Researcher: The target is a DUF2218 domain-containing protein from Glycomyces: MSAATPEPSARPPLVRSTALVAVDRPAHVAKELASHFGRRTPADEVPGGYRLHFPLGRVFLSAAEGGLALAADAPDEDALSRVESLVGGRLQSIAPHELAIEWRRQ

The starting binder is this nanobody, numbered sequentially along its chain: QVQLAESGGGLVQPGGSLRLSCSASGGTFILFTMGWYRQAPGKQRELVASIGPVGFGDTNYADSVKGRFTISRDNVEKRVYLEMNNLKPEDTAVYYCNARVGSADYWGQGTQVTVSS

Folding the sequences together gives this model.
Amino acid sequence: MSAATPEPSARPPLVRSTALVAVDRPAHVAKELASHFGRRTPADEVPGGYRLHFPLGRVFLSAAEGGLALAADAPDEDALSRVESLVGGRLQSIAPHELAIEWRRQ
Amino acid sequence: QVQLAESGGGLVQPGGSLRLSCSASGGTFILFTMGWYRQAPGKQRELVASIGPVGFGDTNYADSVKGRFTISRDNVEKRVYLEMNNLKPEDTAVYYCNARVGSADYWGQGTQVTVSS
């Protein structure tokens, strides 16, 4: 028997996607997104970034080399698509130009 | 281009311990699913342990190593570790670090672990 207690990561199967979006000042953008969504839903500041808790799923935001890193999970494909659209839509609305947001399924 | 470099392999007696380390460069480390695989002579390469992207942190282990091995990651140093305890001769293999992003896999060159008297 392992001495370690099962971690919270033992969750129901989820669908996941990630994106890396080329934006200027990705840490500022991450903070702006977290502040925006945090008015209506819980948002955590965690090591390396921010985690948004939507009823439909979660989105992790982090500044990274090359831009803003996004990771999302949700109970199913429809929910995943919806949280992708929520965060992607807001990100597009605050950008000074059209963004290429390519979500890659994990 | 993602590059992975393993270290920490060696010769150890049964019941002993080793800690493998893998350093990663290139790509966006926090978005990788990181893993350790092993391949013994005459056998297929098998998953030993994996750990999900930062923010989710879920781990998976092969049944044969549960309770003895622990995977972890250091996102500041861009490293992944495998703590191996209570080693057995059956754990003898070349251990490979793996990074997965979408459908793409990246592999290290491997480090030999030998458990023998």

Modeller: Nothing here is measured in a lab; structures and effects alike are computer predictions.

Researcher: Does I to R at binder position 30, with F to L at 56, favour or disfavour binding?

Modeller: The pair favours predicted binding and becomes the running best. Binder I30 only grazes the target, whereas R30 hydrogen-bonds to target S62 and rests against A69. Binder L56 keeps the phenylalanine's contacts with target R58, A71, A72 and D73, adding F60 and a backbone hydrogen bond to R58. Binder D58 also gains a salt bridge to target R58. Either replacement could be responsible.

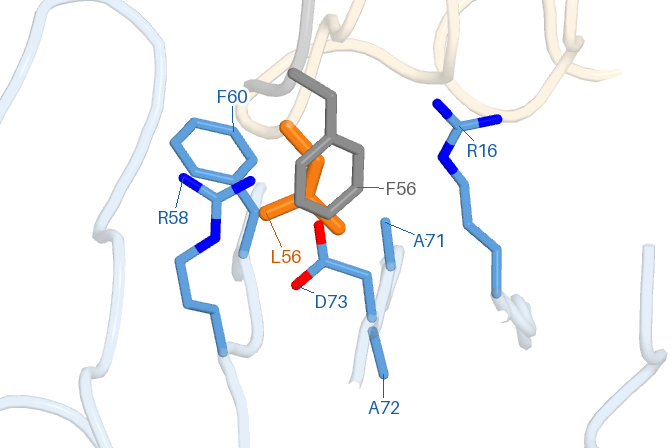
F to L at position 56, with the old side chain gray, the new one orange, and target residues including R58, F60 and A71 blue. Only one of the repeated predictions is pictured each time, with dashes for its possible hydrogen bonds; some don't hold up in repeat predictions, and the text doesn't count them.

Researcher: I'm tempted to drop L to D at position 31 with G to W at 102. Would I miss a better binder?

Modeller: No, predicted binding falls sharply, with no reliable pose. Binder L31 lies against target T18, L20 and A69, a largely nonpolar patch that probably suits a charge poorly. Tryptophan's bulk could also interfere.

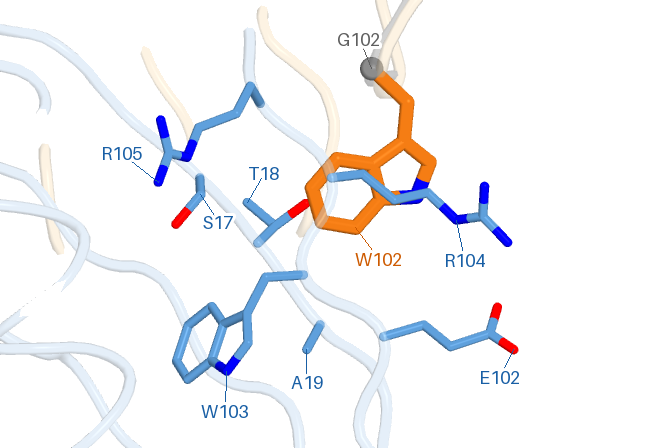
G to W at position 102, overlaid on the earlier pose near target T18 and R104.

Researcher: Does T to V at position 33 weaken binding?

Modeller: Yes, severely in the prediction, leaving no dependable pose. Binder T33 hydrogen-bonds to target Q106. Valine has nearly the same shape but no hydroxyl, which suggests the polar group matters.

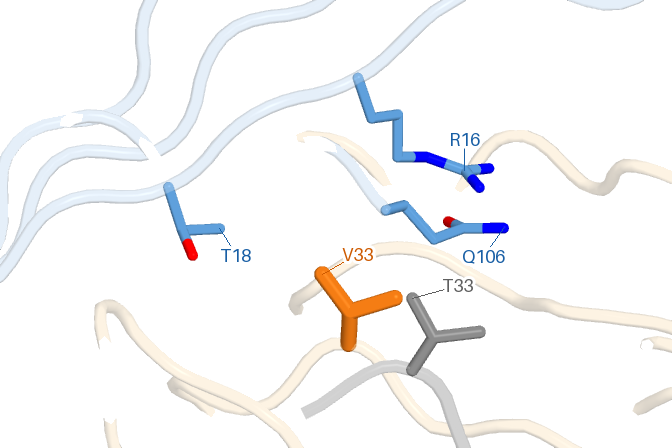
T to V at position 33, near target R16, T18 and Q106.

Researcher: Comment on L to F at position 31 with L to F at 56.

Modeller: They strongly disfavour predicted binding, and the binder's placement becomes uncertain. Rings replace leucines that touch target L20 and F60, respectively. The starting binder accommodates F56, so position 31 is the likelier culprit.

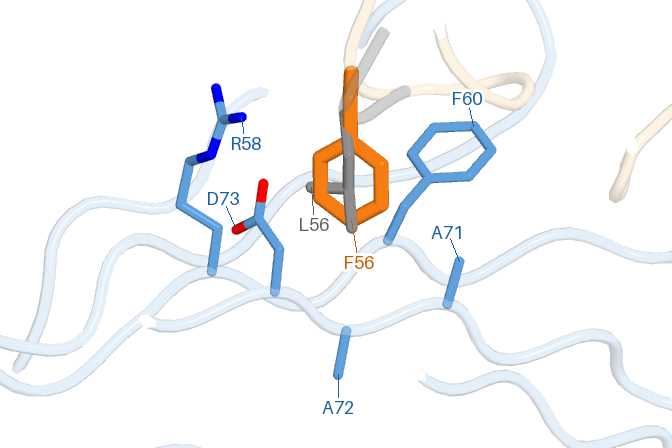
L to F at position 56, near target R58, F60 and A71.

Researcher: Would skipping G to D at position 102 with S to G at 103 cost me a better binder?

Modeller: No, predicted binding is about the same, so the running best stands. Binder D102 leans on target R104, which glycine only brushes, while position 103 stays peripheral. The added contact brings no evident net benefit.

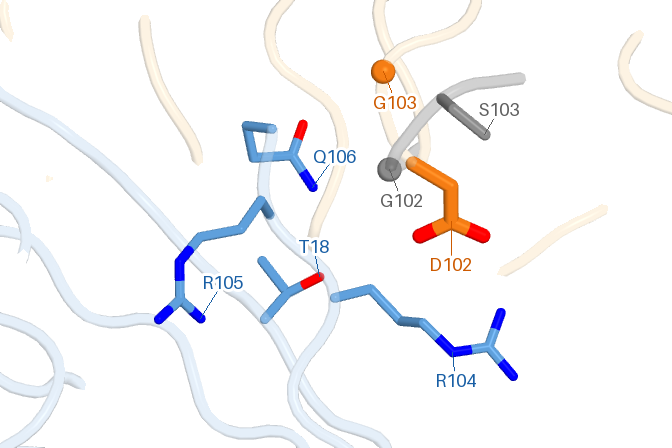
G to D at position 102 and S to G at 103, near target R104, R105 and Q106.

Researcher: Is binding weakened by L to F at position 31, G to L at 55 and G to L at 102?

Modeller: Yes, the predicted loss is large, and no clear pose emerges. Binder G55 sits close enough for a backbone hydrogen bond to target R51, and binder L31 already meets the target's strands. Every replacement adds bulk, so crowding is plausible.

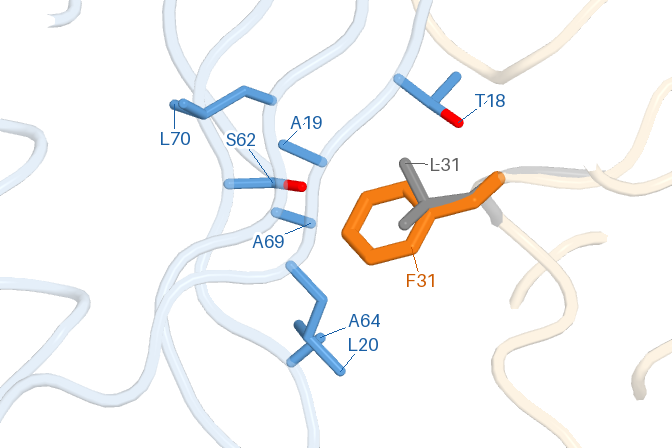
L to F at position 31, overlaid on the earlier pose near target T18, L20 and A69.

Researcher: How do T to S at position 28, L to K at 56 and D to G at 58 affect binding?

Modeller: They heavily disfavour modelled binding, with no trustworthy pose. Lysine brings positive charge toward target R58 just as glycine removes that arginine's salt-bridge partner, so repulsion may contribute. Binder T28 has little contact to lose.

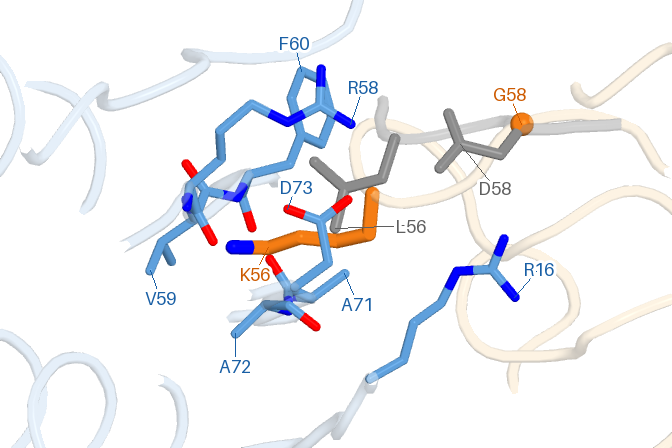
L to K at position 56 and D to G at 58, overlaid on the earlier pose near target R16, R58 and D73.

Researcher: If I drop R to H at position 30, L to Y at 31 and G to A at 102, do I miss anything?

Modeller: No, expected binding is far weaker and the pose unresolved. Histidine may not reach target S62 as arginine does, and tyrosine may fit poorly against target L20 and A69.

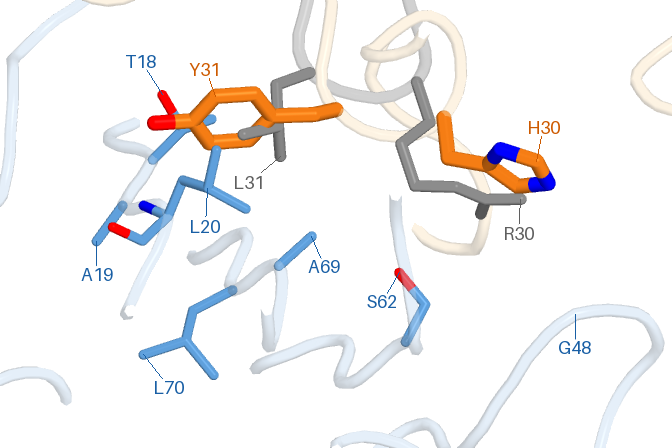
L to Y at position 31 and R to H at 30, near target L20, S62 and A69.

Researcher: Do T to I at position 28, L to M at 31 and G to D at 52 weaken binding?

Modeller: Yes, greatly, and the prediction finds no firm pose. Methionine keeps binder position 31 nonpolar, and the other two positions hardly touch the target beforehand, so the contacts offer little explanation.

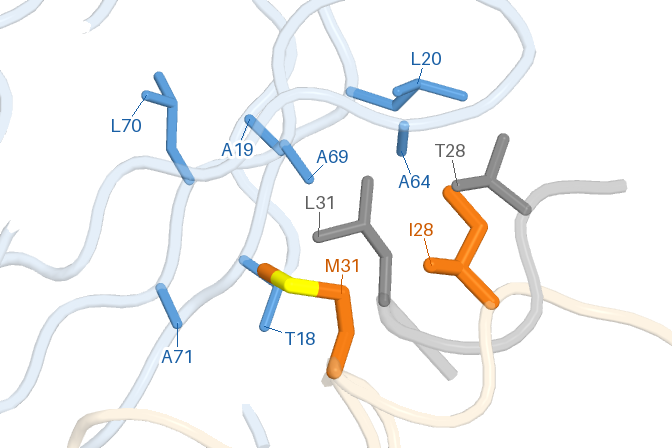
L to M at position 31 and T to I at 28, near target L20, A64 and A69.

Researcher: Does L to F at position 31 with P to A at 53 favour or disfavour binding?

Modeller: It strongly disfavours predicted binding. The pose shifts: binder F31 keeps target T18 and A69 but loses L20, and binder A53 gives up proline's contacts with target R16 and A71. Binder R30 loses packing too. Either the added bulk or a looser loop could be responsible.

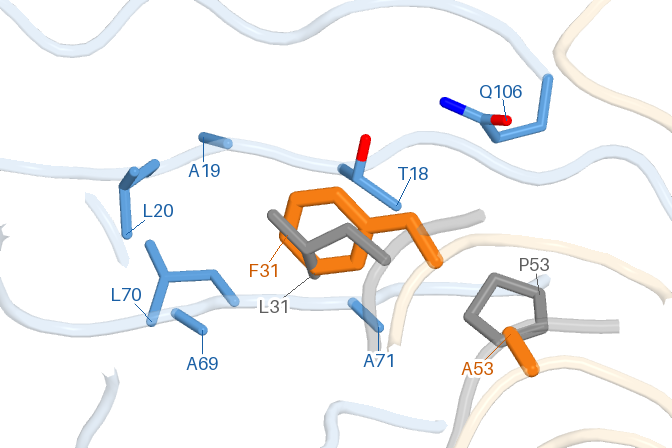
L to F at position 31 and P to A at 53, near target T18, A69 and A71.

Researcher: I'm tempted to drop L to I at position 31 with G to A at 55. Would I miss a better binder?

Modeller: Yes, keep it; predicted binding improves, making it the running best. In a shifted pose, binder I31 trades target T18 and L20 for A64, retaining A69. Binder A55 keeps the backbone hydrogen bond to target R51 and adds nonpolar contact with V46 and F60. Binder R30 now reaches target G48 and the A63 backbone. These modest shape changes may improve the fit together.

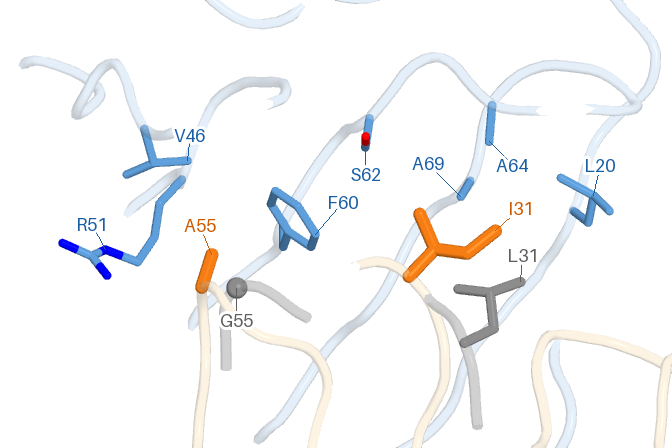
L to I at position 31 and G to A at 55, near target V46, F60, A64 and A69.

Researcher: Does P to A at position 53 with V to Q at 101 weaken binding?

Modeller: Yes, computed binding drops steeply, without a settled pose. Binder P53 rests on target F60 and A71, while binder V101 makes only glancing contact. Both trials removing this proline fare badly, hinting that its packing or rigidity matters, though neither isolates it.

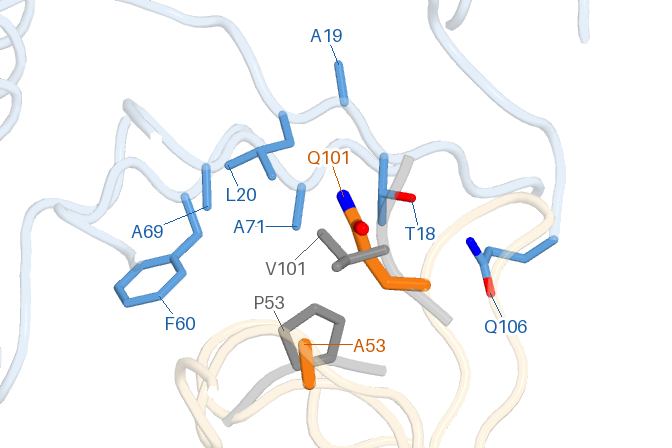
V to Q at position 101 and P to A at 53, near target T18, F60 and A71.

Researcher: Comment on T to S at position 59 with G to H at 102.

Modeller: They strongly disfavour predicted binding, leaving the pose in doubt. Binder T59 merely skims target R16, but binder G102 now makes a backbone hydrogen bond to target T18. Histidine might obstruct that approach, although aspartate is tolerated in the earlier pose.

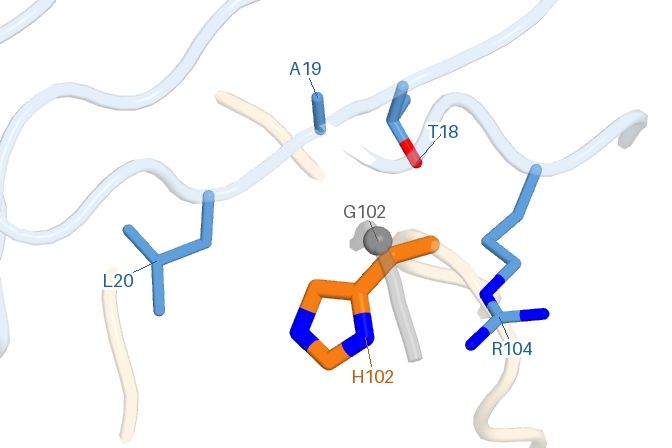
G to H at position 102, near target T18, A19 and R104.

Researcher: Would leaving out A to I at position 55 mean missing a better binder?

Modeller: No, predicted binding is far poorer, with no credible pose. Binder A55 nestles against target V46 and F60 while its backbone bonds to target R51. There seems to be room for a methyl group but not a branched side chain.

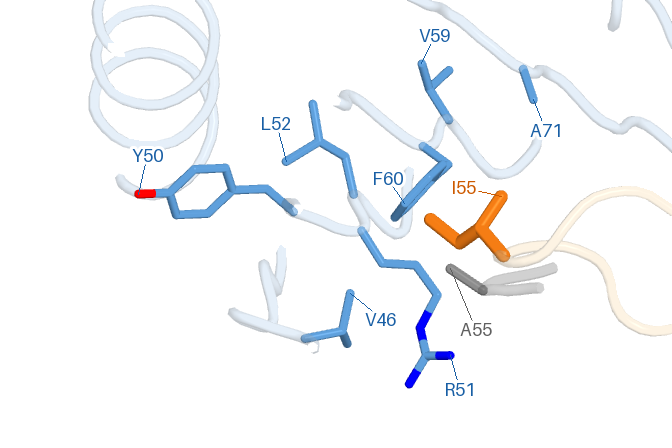
A to I at position 55, near target V46, R51 and F60.

Researcher: Does D to H at position 58 with S to W at 103 weaken binding?

Modeller: Yes, markedly, and the model cannot place the binder reliably. Histidine removes the negative charge that pairs with target R58, while tryptophan adds bulk near target R104. Either could hurt.

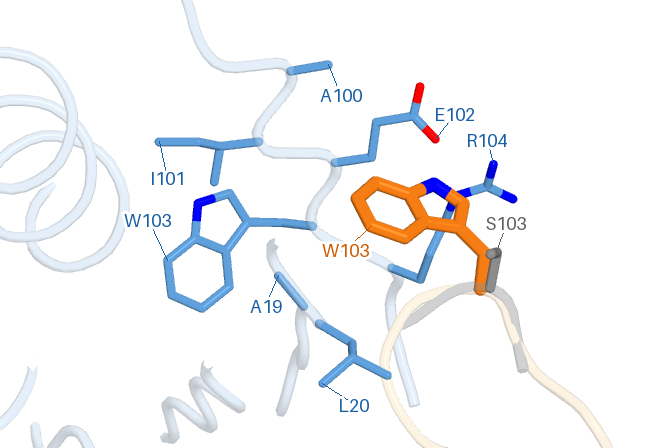
S to W at position 103, overlaid on the earlier pose near target E102 and R104.

Researcher: Do T to M at position 28, P to M at 53 and G to H at 102 favour or disfavour binding?

Modeller: They greatly disfavour modelled binding, and no convincing pose remains. The original residues touch target A64, F60 with A71, and T18, respectively. Larger side chains could disturb any of these sites.

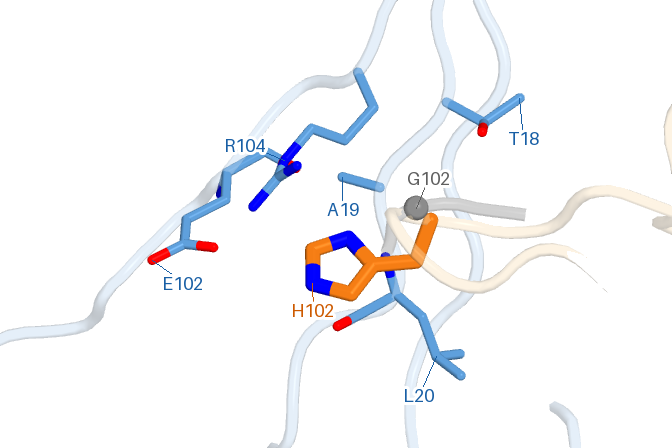
G to H at position 102, overlaid on the earlier pose near target T18 and L20.

Researcher: I'm tempted to drop S to D at position 50. Would I miss a better binder?

Modeller: Yes, it is predicted to bind better and becomes the running best. Serine's hydrogen bond to target R16 becomes a salt bridge, which plausibly explains the gain. Meanwhile binder D58 loses both its bridge to target R58 and its unfavourable closeness to target D73.

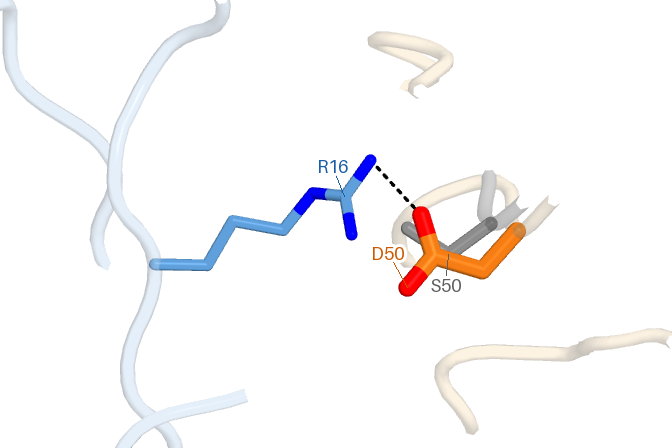
S to D at position 50, beside target R16.

Researcher: Do D to S at position 50, V to A at 54 and S to A at 103 weaken binding?

Modeller: No, they strengthen predicted binding and are carried forward. Binder S50 replaces the salt bridge with side-chain and backbone hydrogen bonds to target R16. Since aspartate beats serine when changed alone, the alanines probably supply the gain. Their contacts don't explain it: binder position 54 has no steady partner, and 103 still only grazes target R104.

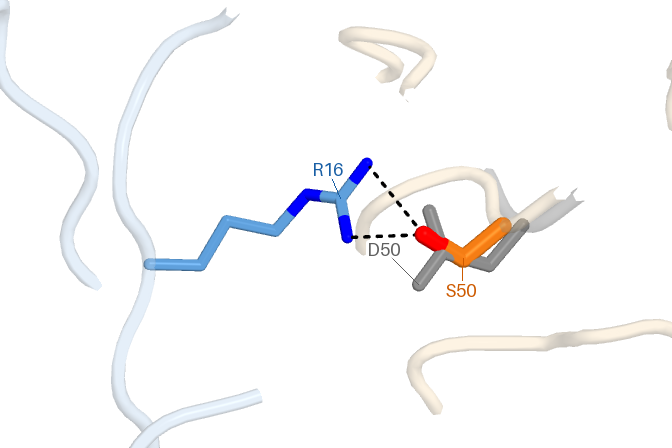
D to S at position 50, beside target R16.

Researcher: Which design is best overall?

Modeller: That one, with a confident interface and far better predicted binding than the start. It carries I to R at position 30, L to I at 31, V to A at 54, G to A at 55, F to L at 56 and S to A at 103.

Its sequence is: QVQLAESGGGLVQPGGSLRLSCSASGGTFRIFTMGWYRQAPGKQRELVASIGPAALGDTNYADSVKGRFTISRDNVEKRVYLEMNNLKPEDTAVYYCNARVGAADYWGQGTQVTVSS

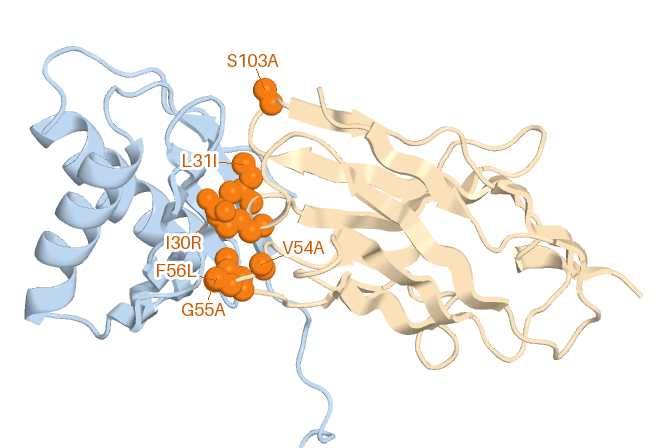
The final complex, with the target pale blue, the binder pale orange and side chains that differ from the start as orange spheres.

Researcher: What does this target want from a binder?

Modeller: The predictions favour compact nonpolar side chains across its strands and their edges: binder I31 on target A64 and A69, and binder P53, A55 and L56 around target F60. Polar partners surround these, with binder R30 bonding to target S62 and A63, binder T33 beside target Q106, and serine or aspartate at binder position 50 meeting target R16. Binder D58 and G102 add backbone hydrogen bonds to target R16 and T18.

The clearest things to avoid are bulk at binder position 55 and losing the hydroxyl at 33. Less certainly, because those replacements come in combinations, the predictions disfavour rings or charge at 31, losing proline at 53 or aspartate at 58, lysine at 56, and large side chains at 102.